The nanobody in this study covered a patch of helix and loop on a Brassicaceae protein known as ternary complex factor MIP1 leucine-zipper domain-containing protein. The patch joined a helix near the start of the target chain, a helix much later in the sequence, and the loop that followed it. All structures here were computed, so every effect on binding is a prediction and none is a measurement.

The target sequence, possibly a single domain of the protein: MDLDMIAANLETIEDRLQELEEEKRDSEHALGRLLQHPPALYPELVGQQMQELRNRIRRLEQRISGLLRAKEALIVSGASRVALAFNRDPPGN

The starting nanobody: QVQLQESGGGLVQAGGSLRLSCAASGTISSRSIFGWYRQAPGKEREFVATIIGSLIIAYADSVKGRFTISRDNAKNTVYLQMNSLKPEDTAVYYCAVKLSESSPEVYWGQGTQVTVSS

A model of the two together, with the target as the first chain:
Amino acid sequence: MDLDMIAANLETIEDRLQELEEEKRDSEHALGRLLQHPPALYPELVGQQMQELRNRIRRLEQRISGLLRAKEALIVSGASRVALAFNRDPPGN
Amino acid sequence: QVQLQESGGGLVQAGGSLRLSCAASGTISSRSIFGWYRQAPGKEREFVATIIGSLIIAYADSVKGRFTISRDNAKNTVYLQMNSLKPEDTAVYYCAVKLSESSPEVYWGQGTQVTVSS
């Protein structure tokens, strides 16, 4: 994978990470509201909703972790390659 | 055709800081590779830092932790923040750009002098 493709992929990963972090924060906020102000009626449905939010947060965390690992791998690969990008003699003196 | 204009050099005491700028004109994309090199009197030009995009960065070991390369794509400008300067950092600093990794052409600036006094 050349530097051009590495840089493009990193931009895509950064955009996706920002989206997933926002979705995670929204789900955490929704769960927090249910924990602080549990509805008095239908406790089984409220418990089911809280579990669904916890599962969603866990899945978002897994996706974020996977993207962070991919980002790190691309940065390491790109750093090694970009160090050699000017492997030609510059104009002298 | 690409032209590079460096600025921000000068005289500074050891331990001080300087920020170099390199403004590029001409056809430049976010995928162009920028670099900083330096040359002290009687020495060969040496690598300092390179960047492509905003996240893919390499530094020479002698400047890691003290220098930071960054890029403003909207302005086609690359910066070199130099902190904790030492007399050994005294050199002419050159900006360079390649339009792509495979491009054989390297465009160089004219250089800016950095002098670090003890």
């Amino acid at each position: 994978m050349d530097l051009d493709m590495i840089a493009a992929n990193l931009e895509t990963i950064e955009d996706r990470l920002q989206e997933l972090e926002e979705e995670k924060r929204d789900s955490e906020h929704a769960l927090g509201r249910l924990l602080q102000h549990p509805p008095a009626l239908y406790p089984e449905l409220v418990g089911q909703q809280m579990q669904e939010l916890r599962n969603r947060i866990r899945r978002l965390e897994q996706r974020i972790s996977g993207l962070l690992r991919a980002k790190e791998a691309l940065i390491v690969s790109g750093a090694s390659r970009v160090a050699l990008a000017f492997n030609r003699d510059p104009p002298g003196n | 055709q690409v032209q590079l204009q460096e600025s921000g050099g000068g005289l500074v005491q050891a331990g001080g800081s300087l920020r170099l700028s390199c403004a590029a004109s001409g056809t430049i994309s976010s995928r162009s590779i920028f670099g900083w090199y330096r040359q002290a009197p009687g020495k060969e030009r040496e690598f300092v830092a390179t960047i492509i995009g905003s996240l893919i960065i390499a530094y020479a070991d002698s400047v890691k932790g003290r220098f930071t390369i960054s890029r403003d794509n909207a302005k086609n400008t690359v910066y070199l923040q130099m902190n904790s300067l030492k007399p050994e950092d005294t050199a002419v600093y050159y900006c360079a750009v390649k339009l792509s990794e495979s491009s054989p052409e390297v465009y160089w600036g004219q250089g800016t002098q950095v002098t670090v006094s003890s």

Residues are numbered sequentially along each chain, without an antibody numbering scheme. At the start, the target's F86 lay among the binder's I33, Y37, T50, A96, K98 and V106, while the binder's I56 rested across both helices. The binder's R31 and E101 formed salt bridges with the target's D4 and R81, respectively. Each round was built on, and compared with, the best design so far, called the working design.

## Round 1: S30D, F34W, I56L, S103D

Combining S30D and F34W in CDR1, I56L in CDR2 and S103D in CDR3 gave a predicted loss. The variant could not be placed reliably on the target. Of the replaced residues, only I56 had been well engaged, against the target's I6, A7, L10, G78 and V82. Leucine branches farther from the backbone than isoleucine and may have fitted poorly there, but any of the substitutions could have contributed. The starting nanobody remained the working design.

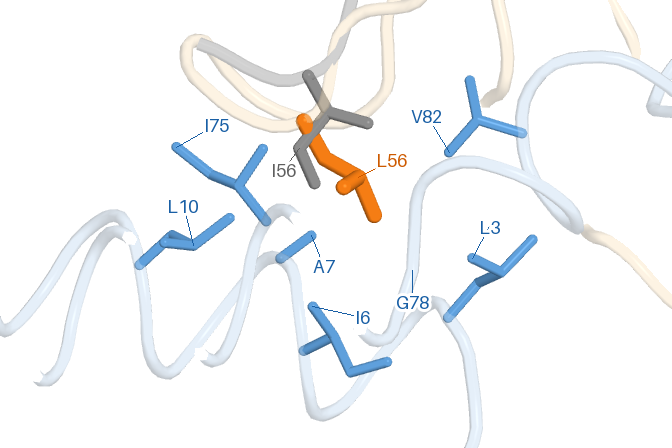
I56L is shown with the old side chain in gray, the new one in orange, and target residues including I6, A7, L10 and V82 in blue. Here and below, any dashes link polar atoms that lie close in one sampled model; some don't hold up in repeat predictions, and the text doesn't count them.

## Round 2: I52Y

I52Y, in CDR2, produced a predicted gain. Isoleucine had offered only nonpolar contact, with the target's L3 and V82. Tyrosine gave up V82 but kept L3, and it both lay against the target's D4 and hydrogen-bonded to it. The binder's I33 and I56 also picked up the target's L3, and its A58 reached the target's A79. A side chain with a nonpolar body and a polar tip seemed to suit a spot where leucine adjoined aspartate. Y52 entered the working design.

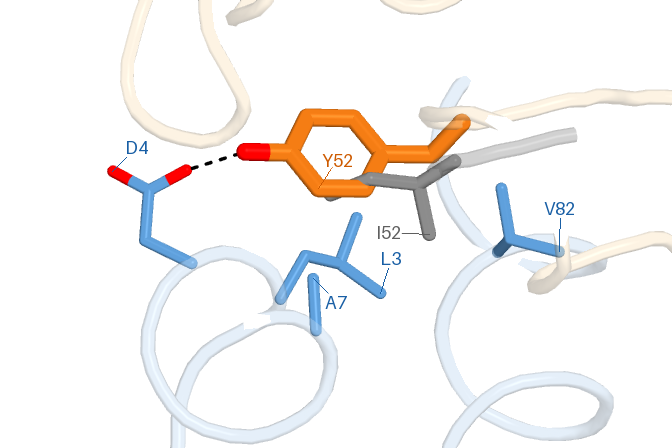
I52Y is shown beside the target's L3, D4, A7 and V82.

## Round 3: Y52T

With Y52T came a large predicted loss. No dependable binding arrangement emerged. Threonine has a hydroxyl too, but it was probably too short to cover the target's L3 and reach D4 as tyrosine had, and it offered less nonpolar surface than the original isoleucine. Y52 stayed.

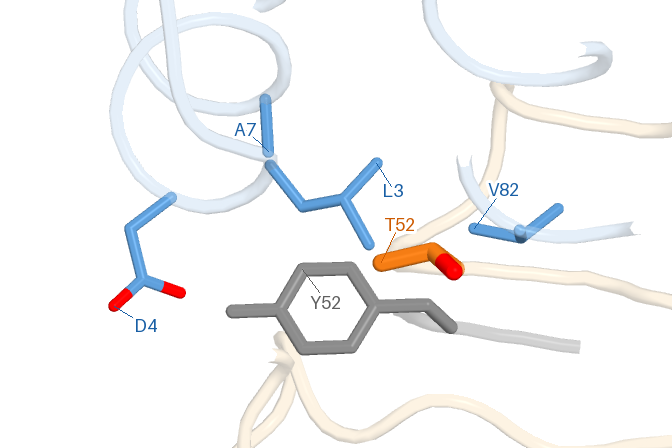
Y52T is shown near the target's L3, D4, A7 and V82.

## Round 4: A58M, A96M

A58M in CDR2 and A96M in CDR3 together caused a large predicted loss. The binder's A58 had sat against the target's A79 and A83, and its A96 against the target's F86. An alanine already touching its partner may leave little room for methionine, so crowding was plausible at either site, although the modeled complex was too uncertain to show it. Both alanines were retained.

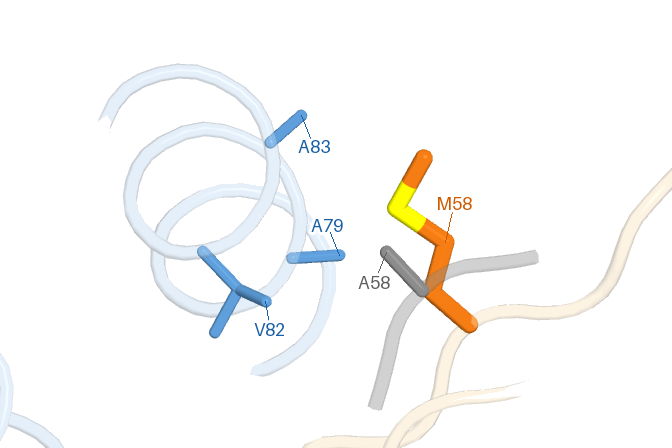
A58M is shown with the target's A79, V82 and A83.

## Round 5: Y52H, L55M

The CDR2 pair Y52H and L55M yielded a predicted gain. Histidine lay less closely against the target's D4 than tyrosine had, but preserved the hydrogen bond to it and the contact with L3. At binder position 55, leucine had touched the target's L10, and the longer, more flexible methionine extended to E14 as well. That added reach may have helped, though the two effects could not be separated. Both substitutions were carried forward.

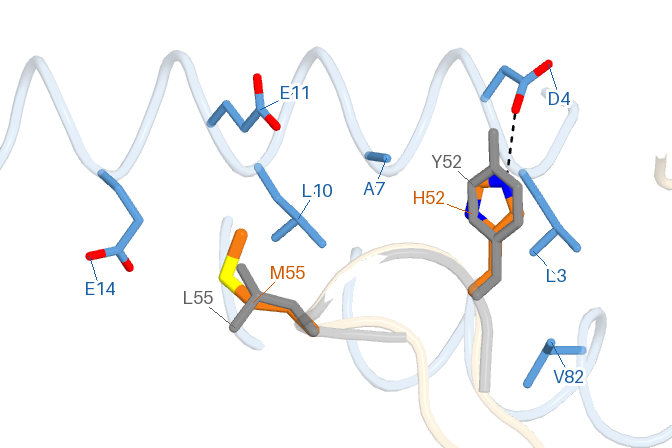
Y52H and L55M are shown with target residues including L3, D4, L10 and E14.

## Round 6: R31K

R31K, in CDR1, left predicted binding essentially unchanged. In the working design, arginine rested against the target's D4 without the salt bridge seen at the start, and lysine did the same. One long, positive side chain apparently served as well as the other. The working design kept R31.

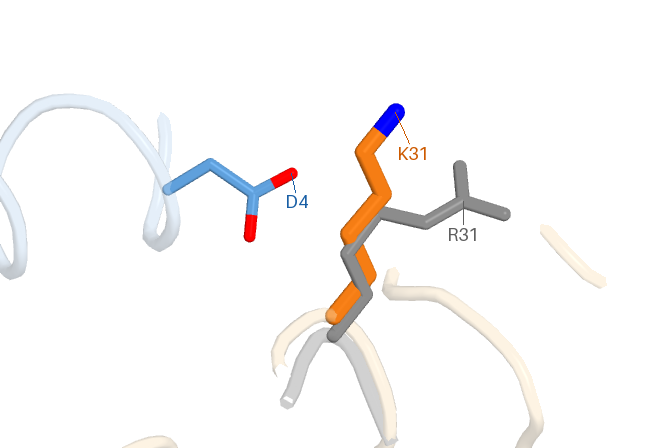
R31K is shown next to the target's D4.

## Round 7: K98R

K98R, in CDR3, made no appreciable difference to predicted binding. Like lysine, arginine hydrogen-bonded to the backbone of the target's A85 and lay against F86, as expected of another long side chain ending in a hydrogen-bond donor. The binder's E101 also came close to the target's similarly charged D2. The substitution was not adopted in this round.

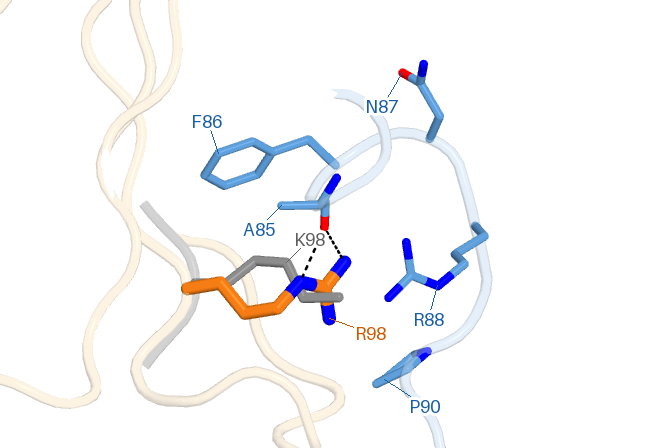
K98R is shown along the target's A85, F86, N87, R88 and P90.

## Round 8: I51W, H52R, S54E, K98R

I51W, H52R and S54E in CDR2, together with K98R in CDR3, brought a large predicted gain. The binder's R52 maintained contact with the target's L3 and replaced histidine's hydrogen bond to D4 with a salt bridge. Its R98 now hydrogen-bonded to the target's backbone at R88 as well as A85. W51, like the isoleucine before it, only grazed the target's V82, and position 54 still had no lasting contact.

Elsewhere, the binder's framework residue F47 met the target's A83, its I56 lost the target's L3, and its E101 again approached the target's D2. The new salt bridge was an attractive explanation, especially since K98R alone had been neutral, but indirect or cooperative effects were also possible. All four substitutions joined the working design.

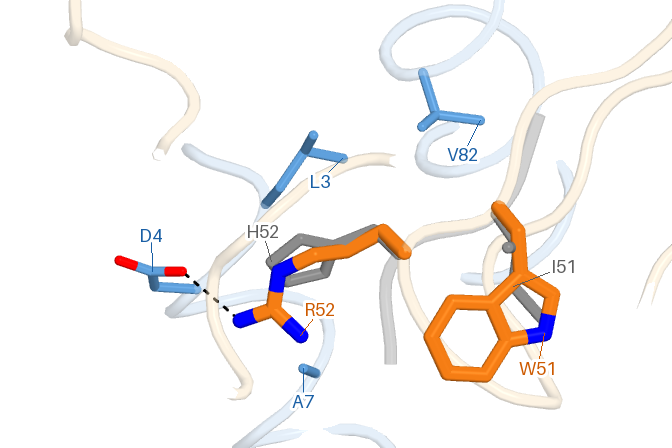
H52R and I51W are shown with the target's L3, D4, A7 and V82.

## Round 9: R52Y, I56L

Pairing R52Y with I56L in CDR2 led to a large predicted loss. The variant had no trustworthy placement on the target. Tyrosine had been useful in round 2, but here it removed the charge that paired with the target's D4. Leucine meanwhile reshaped the side chain bridging the two helices, as in round 1. Either could have mattered, and neither was kept.

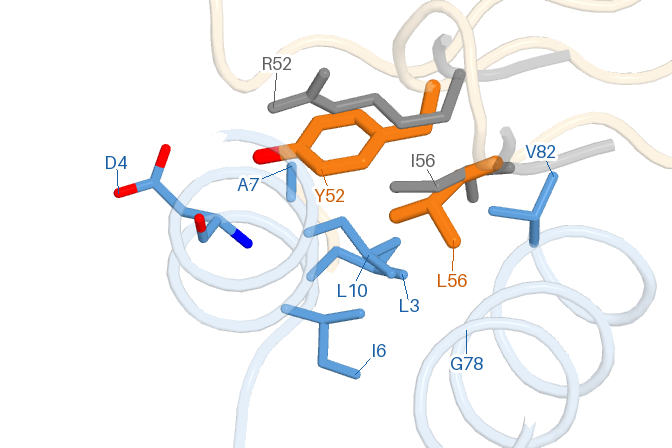
I56L and R52Y are shown with target residues including L3, D4, L10 and V82.

## Round 10: T50V, I56W

A large predicted loss followed T50V and I56W, both in CDR2. Valine still touched the target's V82 and F86 but, lacking a hydroxyl, lost threonine's hydrogen bond to the V82 backbone. Tryptophan kept isoleucine's partners and added the target's L3 and A79, plus a hydrogen bond to the I75 backbone.

Although the binder's R52 also reached the target's V82, its I33, F47 and M55 lost the target's L3, A83 and E14, respectively. The bulky ring may have shifted the fit, or the missing hydroxyl may have been costly. More contact at one position did not ensure a better interface, and the working design stood.

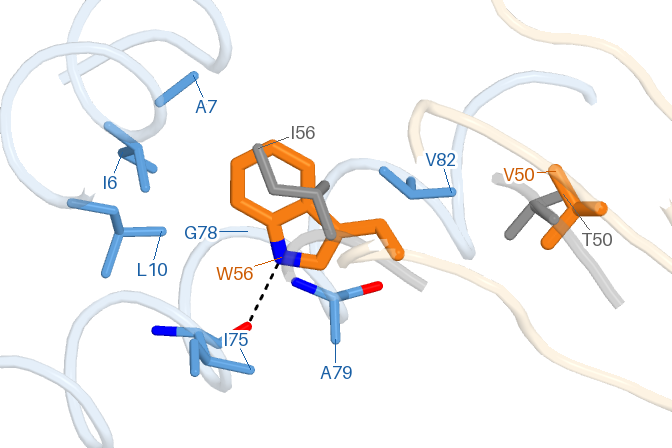
I56W and T50V are shown with target residues including L10, I75, A79 and V82.

## Round 11: R52D, R98Q

R52D in CDR2 with R98Q in CDR3 resulted in a large predicted loss. No convincing complex was obtained. Aspartate put a negative charge where arginine had paired with the target's D4, which probably invited repulsion. The shorter, neutral glutamine may also have struggled to reach the target's backbone at A85 and R88. Both arginines stayed.

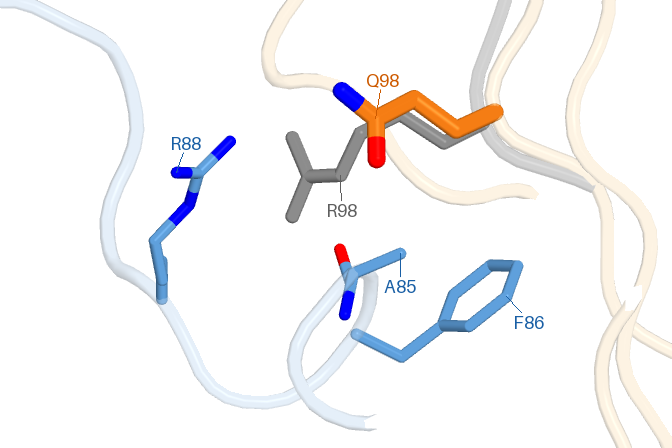
R98Q is shown near the target's A85, F86 and R88, with the variant laid onto the earlier design's pose.

## Round 12: R31M, M55H, R98K, E101S

R31M, M55H, R98K and E101S, spread over all three CDRs, gave a large predicted loss. The binder's R31 had regained its salt bridge to the target's D4 in the working design, whereas methionine scarcely touched that residue. H55 left the target's L10 and E14 for K71 and I75, and K98 lost the hydrogen bond to the target's R88 backbone.

The binder's E101 had formed salt bridges with the target's R81 and R88, along with hydrogen bonds involving backbone atoms at L3 and R88. Serine retained only nonbonded contact with L3, which the binder's I33 and R52 no longer touched. Losing so many polar links probably hurt, but no single substitution could be blamed. None was kept.

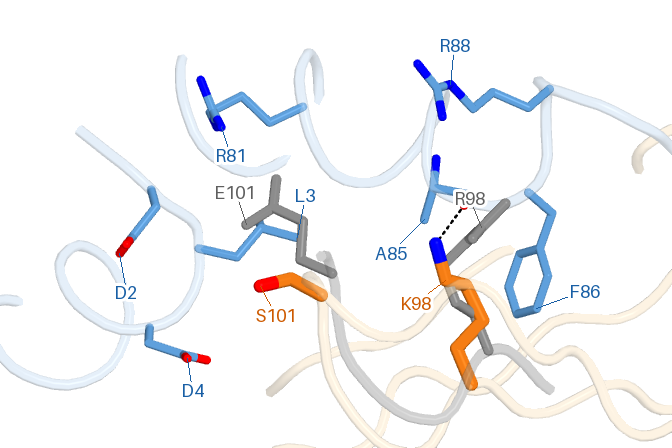
E101S and R98K are shown with target residues including L3, R81, A85 and R88.

## Round 13: I57G, P104T

For I57G in CDR2 and P104T in CDR3, the result was a large predicted loss. Binder position 57 only brushed the target before and after. Threonine gave up proline's contact with the target's P90, and the binder's M55 lost the target's E14. These modest changes did not readily explain so large an effect, though adding glycine and removing proline could each have loosened a loop. The working design was unchanged.

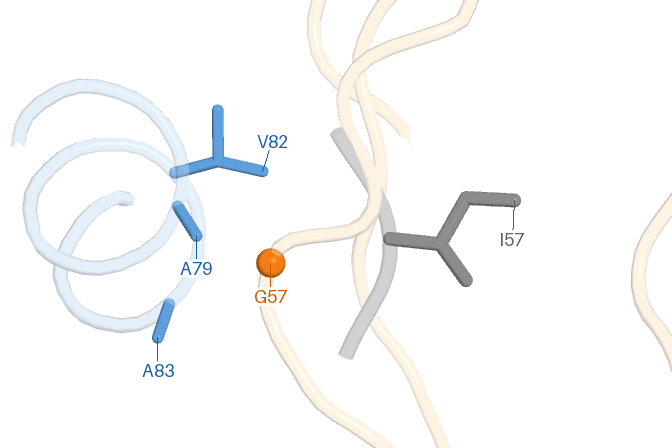
I57G is shown near the target's A79, V82 and A83, with the old binder laid onto the new pose.

## Round 14: A96M, P104W

Introducing A96M and P104W into CDR3 produced a large predicted loss. The variant's position on the target was left uncertain. Both substitutions put bulk where compact residues had fitted, A96 against the target's F86 and P104 against its P90. A96M had also featured in the loss of round 4, but again had company, so crowding at F86 remained an inference. Neither was adopted.

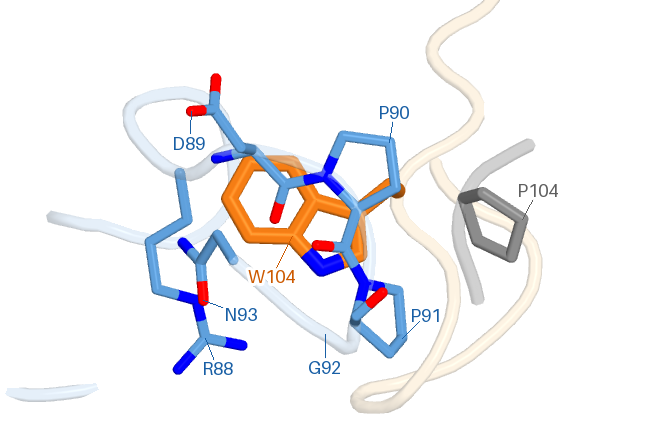
P104W is shown beside the target's loop from R88 to N93, with the variant laid onto the earlier design's pose.

## Round 15: E101Y

On its own, E101Y in CDR3 caused a large predicted loss. Tyrosine lay against the target's L3 and A85 but lost glutamate's hydrogen bonds and its salt bridges to R81 and R88. The binder's T50 also lost its hydrogen bond to the target's V82 backbone.

New contacts from the binder's R45, I56 and W108 to the target's P90, L3 and P91, respectively, did not compensate, nor did removing the like charge near the target's D2. This isolated substitution suggested that an acid between the two target arginines was worth more than added nonpolar contact. E101 was retained.

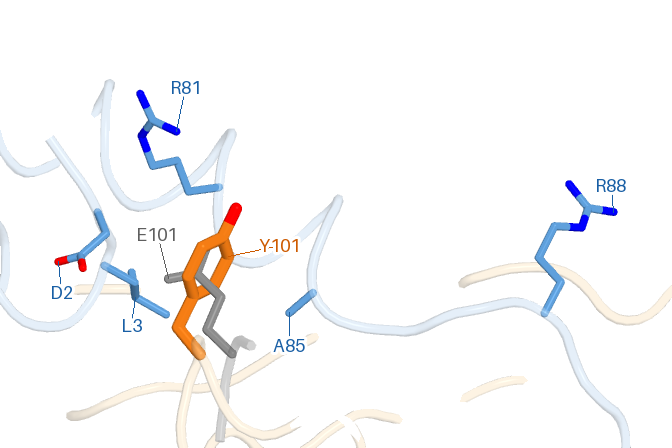
E101Y is shown among the target's D2, L3, R81, A85 and R88.

## Round 16: I56L, E101L

I56L in CDR2 combined with E101L in CDR3 also brought a large predicted loss. The nanobody found no reliable seat on the target. Leucine at position 101 could not form salt bridges with the target's R81 and R88, consistent with the results for serine and tyrosine. I56L again coincided with an uncertain complex, but its own share was unknown. The working design kept both residues.

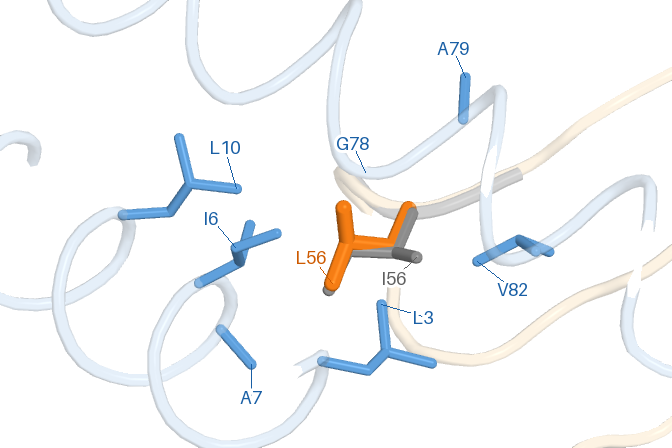
I56L is shown with target residues including I6, A7, L10, G78 and V82.

## Round 17: A58V, S102Y, P104W, V106F

A58V in CDR2, with S102Y, P104W and V106F in CDR3, gave a large predicted loss. No well-defined complex resulted. Every substitution enlarged a side chain: A58 had faced the target's A79 and A83, S102 had skimmed its P91, P104 had met its P90, and V106 had touched its F86. The added volume may have prevented a close fit, though the responsible site was unclear. None was carried forward.

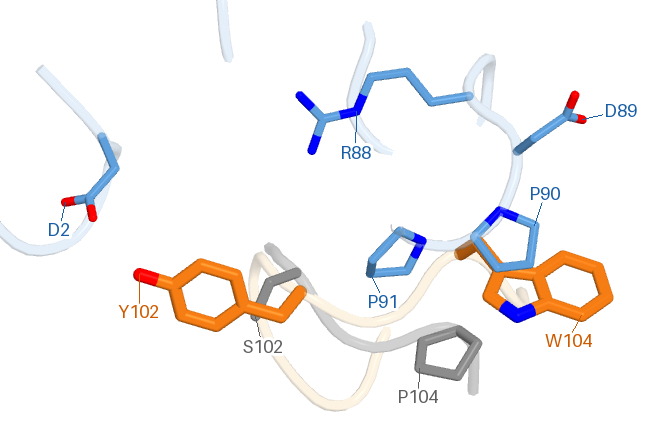
P104W and S102Y are shown near target residues including R88, P90 and P91, with the variant laid onto the earlier design's pose.

## What the target asked of a binder

The best design overall came from round 8. It carried I51W, I52R, S54E, L55M and K98R relative to the start, with a large predicted gain and a confidently modeled interface.

Its sequence: QVQLQESGGGLVQAGGSLRLSCAASGTISSRSIFGWYRQAPGKEREFVATWRGEMIIAYADSVKGRFTISRDNAKNTVYLQMNSLKPEDTAVYYCAVRLSESSPEVYWGQGTQVTVSS

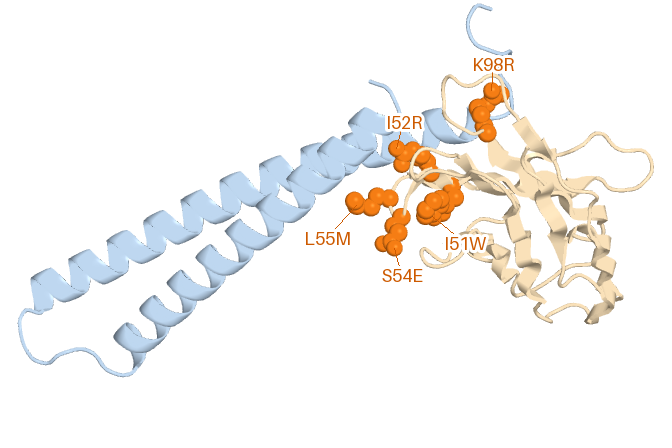
The whole final complex is shown with the target in pale blue, the binder in pale orange, and side chains that differ from the start as orange spheres.

The predictions favored a close nonpolar fit bordered by complementary charges. In the best design, the target's F86 was surrounded by the binder's I33, Y37, T50, A96, R98 and V106, with T50 also hydrogen-bonding to the target's V82 backbone. The binder's I56 bridged the helices, M55 reached the target's L10 and E14, and the small A58 and P104 fitted against the target's A79 and A83, and P90, respectively.

Among the polar positions, single substitutions gave the clearest evidence at binder residues 52 and 101. Position 52 did best with a side chain able to cover the target's L3 and donate a hydrogen bond to D4, with arginine in the best design. Position 101 favored glutamate, paired with the target's R81 and R88. Long, positive side chains suited position 31, beside the target's D4, and position 98, along the target's loop backbone, and lysine and arginine performed alike in single swaps.

The predictions argued against a short side chain at binder position 52 and against removing the acid at 101. More tentatively, because these substitutions came only in combinations, they disfavored a negative charge facing the target's D4, removing the T50 hydroxyl, reshaping I56, loosening the loops at 57 and 104, and adding bulk at 58, 96, 104 or 106.